An arginine on a strand of the target, a bacterial WYL domain-containing protein, is the landmark of this site, with glutamates and hydrophobic side chains around it. The binder is a nanobody, and residues are numbered sequentially along each chain rather than by an antibody scheme. Every structure and outcome here is a prediction, with no measured affinity behind it.

Target sequence: MDRDIRRAIANKRLIELLYESKRRVAEPHDYGIQKGAAKLLVYQVGGESSSRIPGWKHLDVAKIERLVVLDQAFRGSRGAAHRHHKSWDVLFARVE

Starting nanobody: QVQLQESGGGLVQAGGSLRLSCAASGNTFNIVEMGWYRQAPGKEREFVAGILTRLTAYADSVKGRFTISRDNAKNTVYLQMNSLKPEDTAVYYCAAKDHRRNVDYWGQGTQVTVSS

Modelled complex:
Amino acid sequence: MDRDIRRAIANKRLIELLYESKRRVAEPHDYGIQKGAAKLLVYQVGGESSSRIPGWKHLDVAKIERLVVLDQAFRGSRGAAHRHHKSWDVLFARVE
Amino acid sequence: QVQLQESGGGLVQAGGSLRLSCAASGNTFNIVEMGWYRQAPGKEREFVAGILTRLTAYADSVKGRFTISRDNAKNTVYLQMNSLKPEDTAVYYCAAKDHRRNVDYWGQGTQVTVSS
Repeated sequence: MDRDIRRAIANKRLIELLYESKRRVAEPHDYGIQKGAAKLLVYQVGGESSSRIPGWKHLDVAKIERLVVLDQAFRGSRGAAHRHHKSWDVLFARVE
Repeated sequence: QVQLQESGGGLVQAGGSLRLSCAASGNTFNIVEMGWYRQAPGKEREFVAGILTRLTAYADSVKGRFTISRDNAKNTVYLQMNSLKPEDTAVYYCAAKDHRRNVDYWGQGTQVTVSS
């Protein structure tokens, strides 16, 4: 999973995954450690969520299941404004 | 632009089966989700089934009876409807979501009528 997340961010590819029993298609943006746990900041563009779609979701990587890197690409970073609510202890990857 | 063309609707007896098809054409590379919705007379349009590239979801009322599948080579999704009930009578709409444009596309709908 770690390798796939890093590759998806580096190559600006969408990901498909199962999270909290909901199917999701999303843009992976930031991947790293927050408070001792691996987290993934995504912009969800398809599937289901308890909150609005499209939109930002902050995922616990330990709860991600069945992740696949898709052939579909996205444009990259949506700008720095979306990062103001994220504090990373370690940042492994960030989309440009 | 994406065009959706539905087929396979019709009249069927309760307990019978139908298979709906939805062919997507045009600029389909950015379609991340396809699915089926239905609308009975006097009711709101409701979700029936959806598919991402592989992961599926179903409305509770159709689980175990309906199966969604996708043929990526043909840009086509199918809805296999088994054990049909009169309550399944509706216009069935194909839908697709373009992730880049953040736009939903809709077919014109196909009538499914289940007689008791």

In the starting model, CDR2 makes backbone hydrogen bonds to the target's Glu16 and Arg23. CDR1 reaches target Arg23 and Val25, while CDR3 lies over target Leu14, Val45 and Phe74.

The first mutant has tyrosine in place of the nanobody's Val32 and threonine in place of its Leu52. Both original residues touch target Val25, and the leucine also meets Glu16, Arg23 and Arg24. The calculation disfavors the pair and finds no reliable pose. Crowding or lost hydrophobic contact could be responsible.

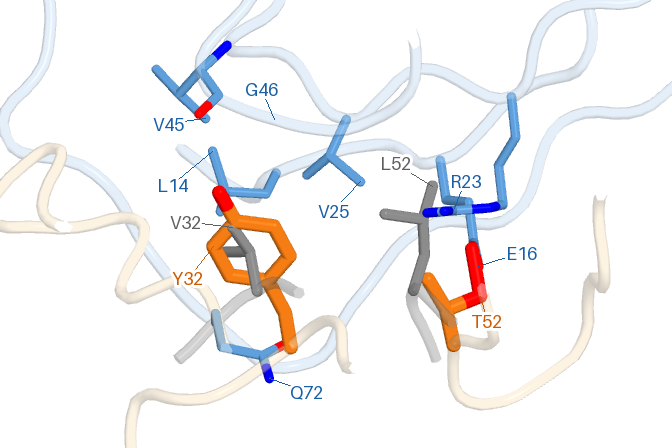
Tyrosine in place of Val32 and threonine in place of Leu52, with old side chains gray, new ones orange, and target residues including Arg23 and Val25 blue. Dashes in these pictures mark polar contacts in a single prediction; some don't hold up in repeat predictions, and the text doesn't count them.

Next come valine in place of Arg54, whose backbone bonds to target Glu16, and tyrosine in place of His99, which rests on target Leu14, Val45 and Phe74 and bonds to the Ala73 backbone. The calculation is indifferent, and the starting design stays. The hydrogen bonds survive and only the Phe74 contact goes, which may explain the tolerance.

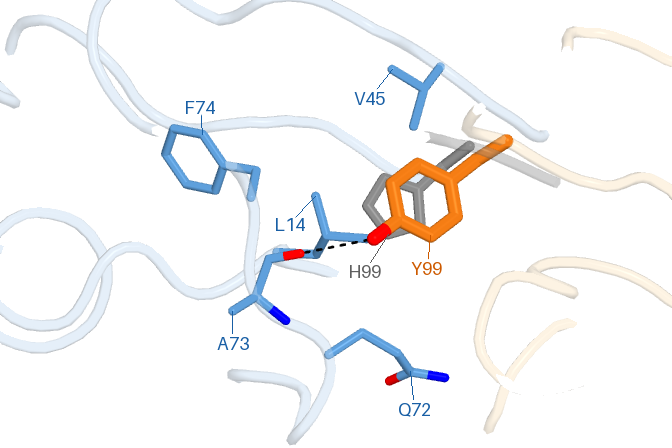
Tyrosine in place of His99, beside target Leu14, Val45 and Phe74.

Lysine in place of Leu55 alters a CDR2 residue that lies against target Glu16, Leu17 and Arg23, its backbone bonding to the glutamate and arginine. This mutant is disfavored and cannot be placed with confidence. Lysine probably sacrifices hydrophobic packing while bringing positive charge near Arg23.

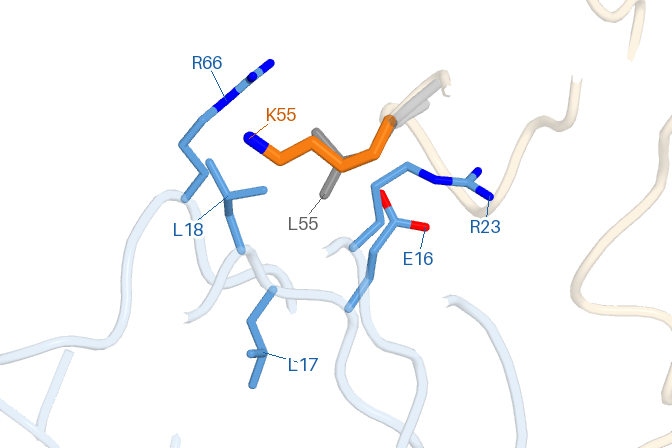
Lysine in place of Leu55, overlaid on the earlier pose near target Glu16, Leu17 and Arg23.

With isoleucine in place of Ala57, the change falls on a methyl group touching target Arg23. The calculation disfavors it. No dependable pose emerges, perhaps because a branched side chain needs more room than the arginine leaves.

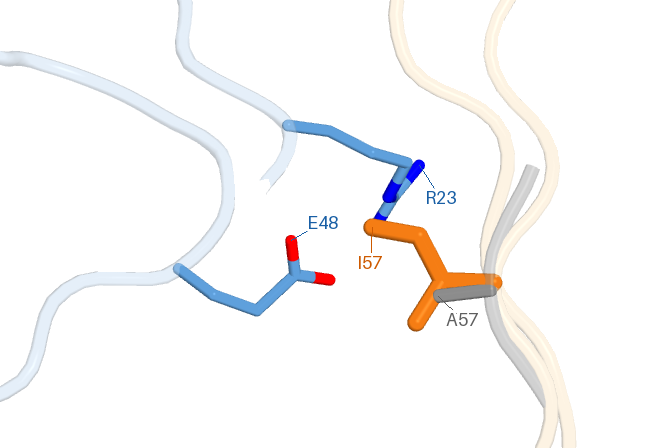
Isoleucine in place of Ala57, overlaid on the earlier pose near target Arg23 and Glu48.

Arginine in place of Glu33 comes with proline in place of Asn102. The glutamate forms a salt bridge with target Arg23 and bonds to the Gly47 backbone, close to Glu48; the asparagine touches target Pro54. The mutant is disfavored, its placement uncertain. Repulsion from Arg23 is plausible, though proline could also distort CDR3.

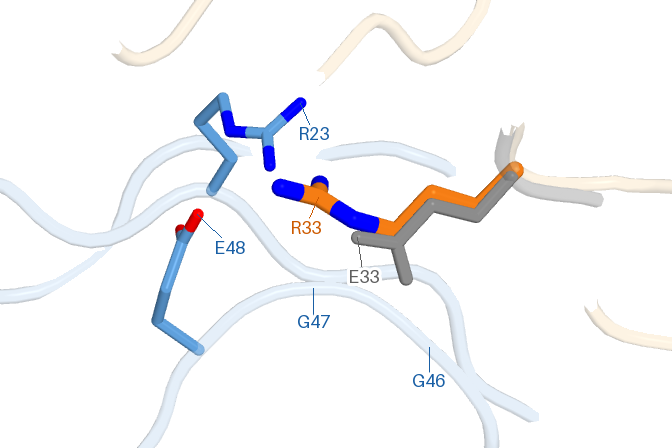
Arginine in place of Glu33, overlaid on the earlier pose near target Arg23, Gly47 and Glu48.

Another mutant puts tyrosine in place of both Leu52 and Thr56, and glycine in place of Asn102. The leucine nestles among target Glu16 and Arg23 to Val25, the threonine grazes Arg23, and the asparagine meets target Pro54. The calculation disfavors the set and settles on no pose. An aromatic ring may overfill the leucine's space, but its effect is not isolated.

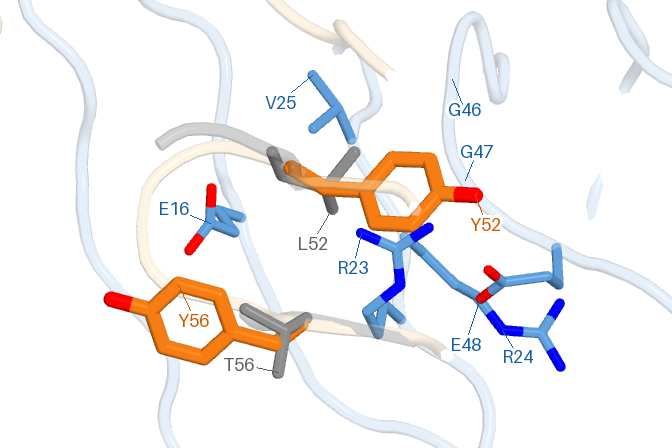
Tyrosines in place of Leu52 and Thr56, overlaid on the earlier pose near target Glu16, Arg23 and Val25.

Within CDR2, isoleucine in place of Thr53 joins lysine in place of Arg54 and threonine in place of Ala57. The first two positions hydrogen-bond to target Glu16, Thr53 also touches target Leu70, and the alanine meets Arg23. The combination is disfavored, without a trustworthy pose. One likely cost is the hydroxyl that Thr53 offers Glu16.

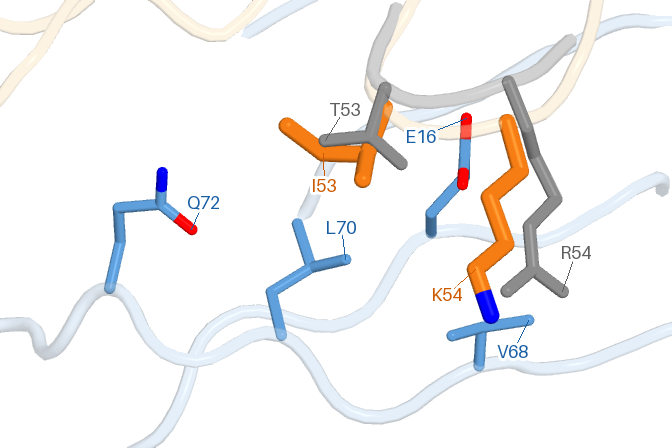
Isoleucine in place of Thr53 and lysine in place of Arg54, near target Glu16, Val68 and Leu70.

Leucine in place of Phe29, histidine in place of Leu55 and serine in place of Arg100 span all three loops. On the target, the phenylalanine brushes Asp71 to Ala73, the leucine covers Glu16, Leu17 and Arg23, and the arginine sits near Arg75. The calculation disfavors this mutant and leaves its pose unresolved. Losing Leu55 is a reasonable suspect, given the lysine result.

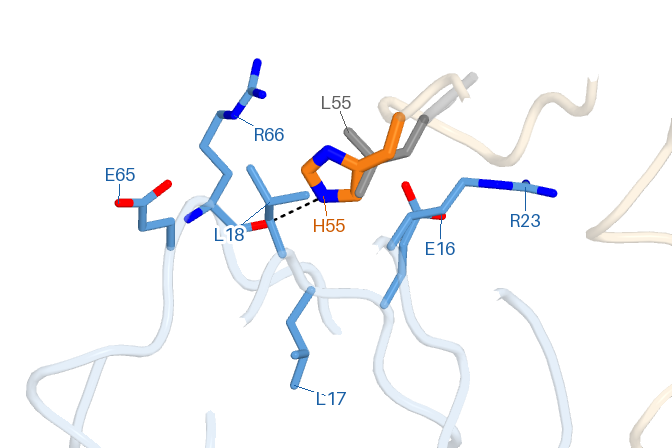
Histidine in place of Leu55, near target Glu16, Leu17 and Arg23.

Serine in place of Ala57, against target Arg23, is paired with tyrosine in place of Asp104, which has no steady target contact. The pair is neither favored nor disfavored and is not kept. Serine preserves the Arg23 contact, probably because it is small. The tyrosine finds no lasting partner, though the nanobody's Lys97 gains a hydrogen bond to the target's Val45 backbone.

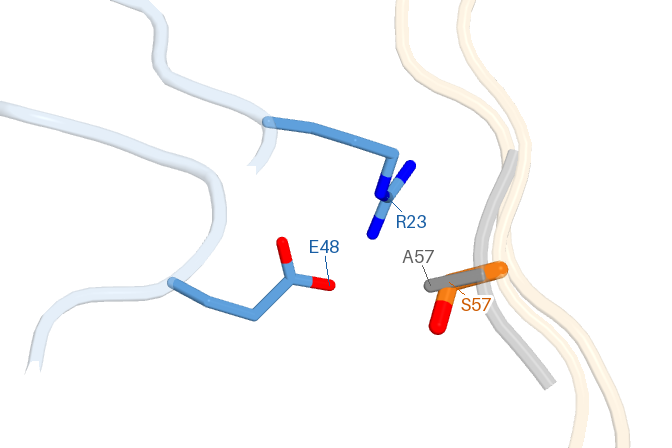
Serine in place of Ala57, beside target Arg23 and Glu48.

Tryptophan in place of Arg100 changes the CDR3 residue lying near target Arg75. The calculation favors it, making this the best design so far. The tryptophan lies against target Ala73, Phe74 and Arg75, and its backbone bonds to Arg75. Relief of charge repulsion and added packing probably both contribute.

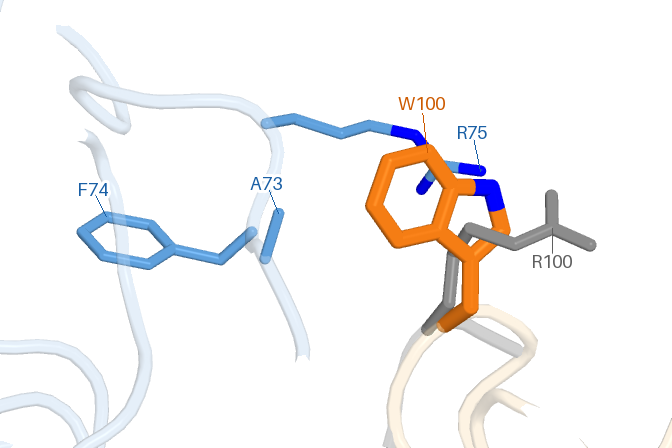
Tryptophan in place of Arg100, beside target Ala73, Phe74 and Arg75.

Onto that design go leucine in place of Phe29, tyrosine in place of Thr53 and glycine in place of Ala57, whose target partners are Gln72, Glu16 and Arg23 respectively. The mutant is strongly disfavored and has no convincing pose. Disrupting the threonine's bond to Glu16 could again matter, alongside lost packing at the other positions.

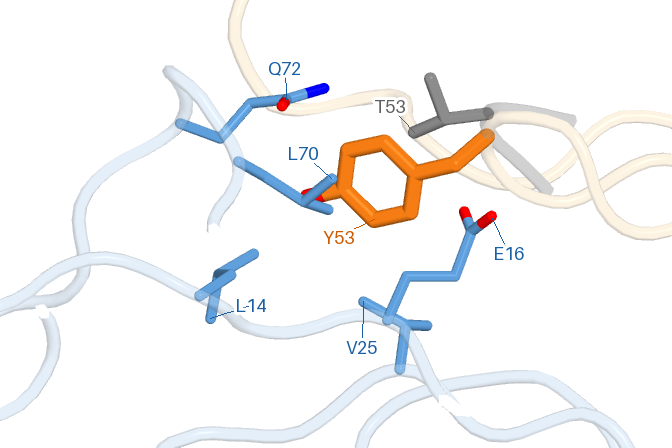
Tyrosine in place of Thr53, overlaid on the earlier pose near target Glu16, Leu70 and Gln72.

Tyrosine in place of Arg54 revisits a residue that engages target Glu16 only through its backbone. This mutation is favored and carried forward. The backbone bond persists and the ring settles against target Glu16 and Val68, although Trp100 loses its bond to target Arg75. The ring seems to reach surface that neither arginine nor valine covers.

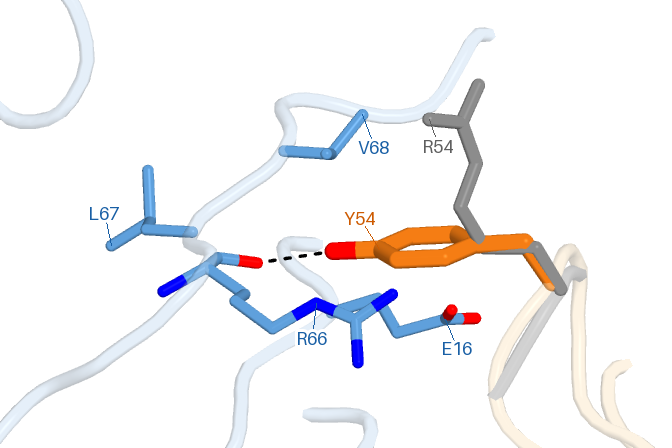
Tyrosine in place of Arg54, beside target Glu16, Arg66 and Val68.

Valine in place of His99 is tried next, where the histidine touches target Leu14, Val45 and Phe74. The calculation strongly disfavors it. Valine reaches only Val45, and the nanobody's Gly50 loses its backbone bond to target Arg23. In this setting, the shorter side chain apparently leaves the hydrophobic patch poorly covered.

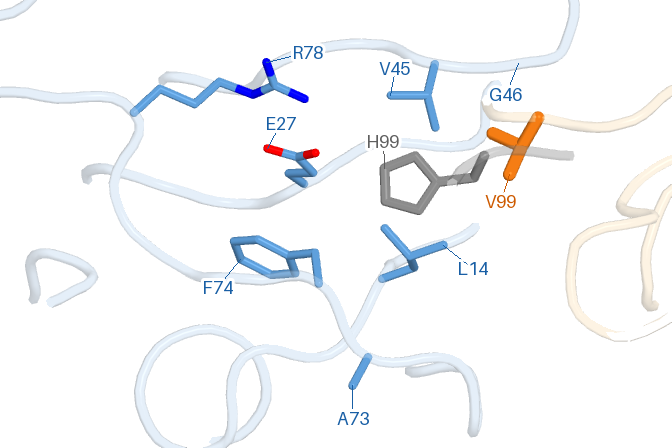
Valine in place of His99, near target Leu14, Val45 and Phe74.

The following mutant combines isoleucine in place of Thr28, valine in place of His99 and isoleucine in place of Trp100. The threonine has no steady partner, the histidine covers target Leu14, Val45 and Phe74, and the tryptophan touches Phe74 and Arg75. Favored by the calculation, it becomes the best design so far. Val99 holds target Val45 while Ile100 takes over Leu14 and Phe74, suggesting that its neighbor compensates for valine's short reach. Ile28 makes no stable contact, but a contribution cannot be excluded. Elsewhere, the nanobody's Val32 gains target Gln72 and its Leu55 gains target Arg66. Lost are Ile31's backbone bond to target Gln72, Glu33's salt bridge and Leu52's contact with target Arg24.

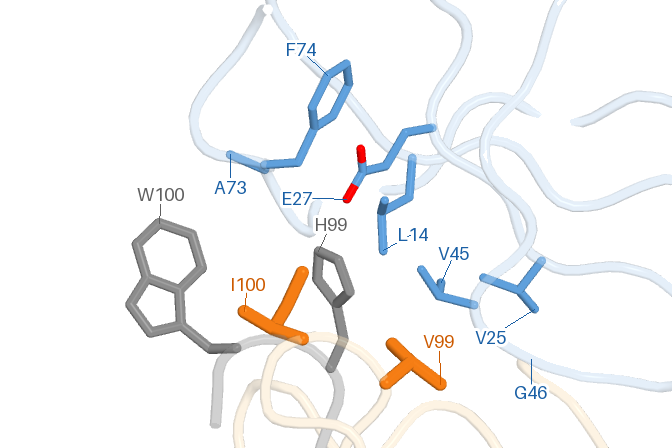
Valine in place of His99 and isoleucine in place of Trp100, near target Leu14, Val45 and Phe74.

Valine in place of Ile31 and tyrosine in place of Asp104 alter residues that now lack steady target contacts. The calculation favors the pair, and both are kept. Neither new residue engages the target steadily, so direct contacts do not explain the result. The loops may shift subtly, since Leu52 now touches target Arg24 and Gly47, and Tyr54 bonds to the target's Arg66 backbone.

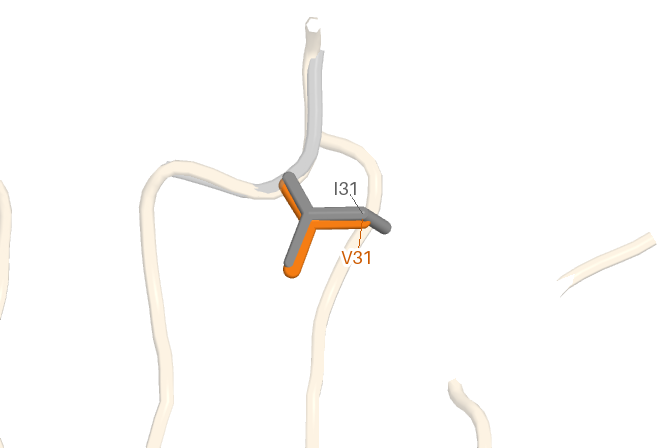
Valine in place of Ile31, with no target residue close enough to be drawn.

Glycine in place of Leu52 is then combined with arginine in place of Tyr54. The leucine contacts target Glu16, Arg23 to Val25 and Gly47, and the tyrosine meets Glu16, Arg66 and Val68. The result is strongly disfavored, with no secure pose. Removing both the aliphatic side chain and the ring probably strips away much of CDR2's packing.

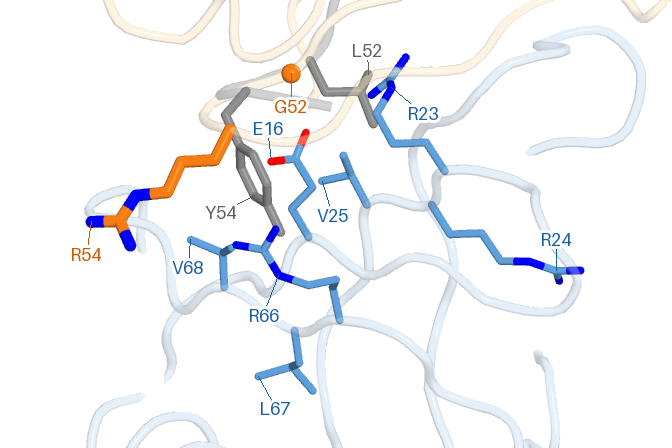
Glycine in place of Leu52 and arginine in place of Tyr54, near target Glu16, Arg23, Val25 and Val68.

Alanine in place of Gly50, whose backbone bonds to target Arg23, accompanies arginine in place of Lys97, which bonds to the target's Val45 backbone. The calculation strongly disfavors them. Arginine retains the Val45 bond, whereas alanine only skims Arg23. That points tentatively to the added methyl group disturbing a close backbone approach.

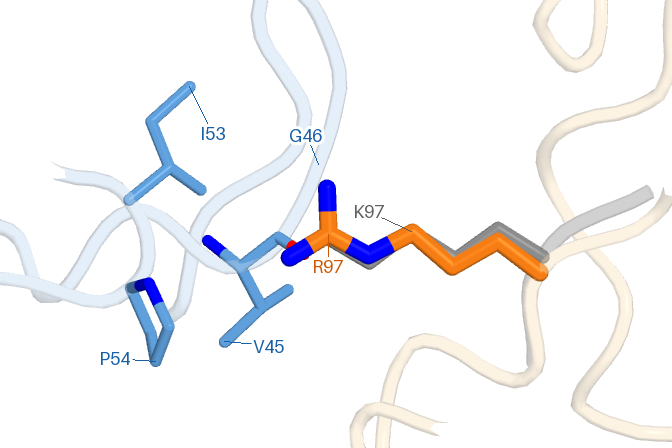
Arginine in place of Lys97, near target Val45, Gly46, Ile53 and Pro54.

Glutamate in place of Ile51 comes with aspartate in place of Leu55. The isoleucine scarcely meets target Arg23, while the leucine now contacts Glu16, Leu17, Leu18, Arg23 and Arg66. This mutant is strongly disfavored and cannot be reliably positioned. Despite the nearby arginines, burying a carboxylate beside Glu16 and the leucines is probably costly, and replacing Ile51 may unsettle the nanobody itself.

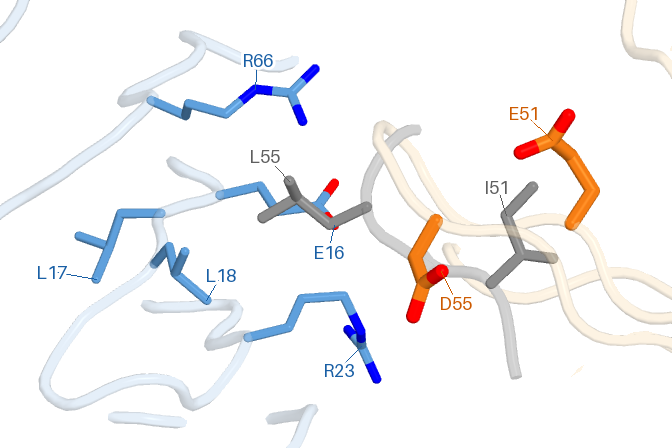
Aspartate in place of Leu55 and glutamate in place of Ile51, near target Glu16, Leu18 and Arg23.

Glutamate in place of Leu55 is tried with glutamine in place of Ala57 and tyrosine in place of Lys97. The leucine occupies that same patch, the alanine touches target Arg23, and the lysine bonds to target Val45. The calculation strongly disfavors the trio and offers no clear pose. This fits the earlier difficulty with polar residues at 55 and bulk at 57, without separating their effects.

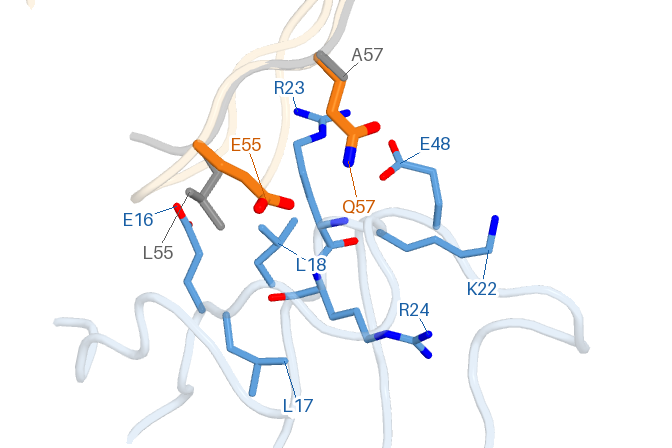
Glutamate in place of Leu55 and glutamine in place of Ala57, overlaid on the earlier pose near target Glu16, Leu18 and Arg23.

The best design overall carries Ile28, Val31, Tyr54, Val99, Ile100 and Tyr104, and the calculation strongly favors it over the start, with a confidently predicted interface.

Final nanobody: QVQLQESGGGLVQAGGSLRLSCAASGNIFNVVEMGWYRQAPGKEREFVAGILTYLTAYADSVKGRFTISRDNAKNTVYLQMNSLKPEDTAVYYCAAKDVIRNVYYWGQGTQVTVSS

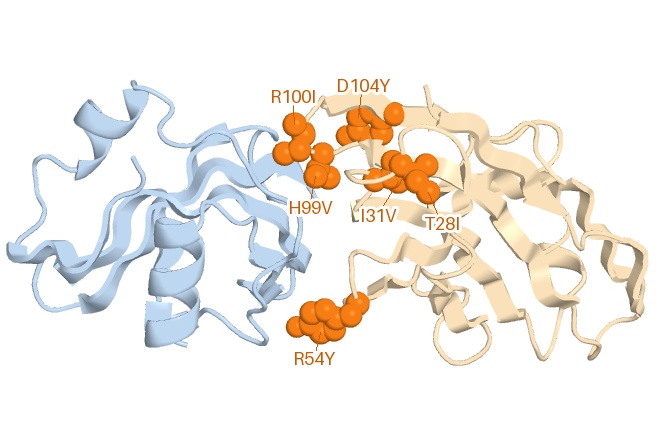
The whole final complex, with the target pale blue, the nanobody pale orange and side chains that differ from the start as orange spheres.

Against this target, the predictions favor a CDR2 whose backbone bonds to the target's Glu16 and Arg23. In the nanobody, that goes with leucine at 55, a small residue at 57 and a tyrosine at 54 reaching target Val68 and Arg66. Gly50, the hydrophobic Leu52 and the hydroxyl-bearing Thr53 also appear worth keeping, as do Val32 and Glu33 in CDR1, although each is changed only alongside other mutations.

In CDR3, the predictions favor choosing positions 99 and 100 together to cover the target's hydrophobic patch around Leu14 and Val45, here with valine and isoleucine. They argue against shortening 99 alone beside a tryptophan, keeping arginine at 100 near target Arg75, putting charged or polar side chains at 55, and adding bulk at 57 against target Arg23.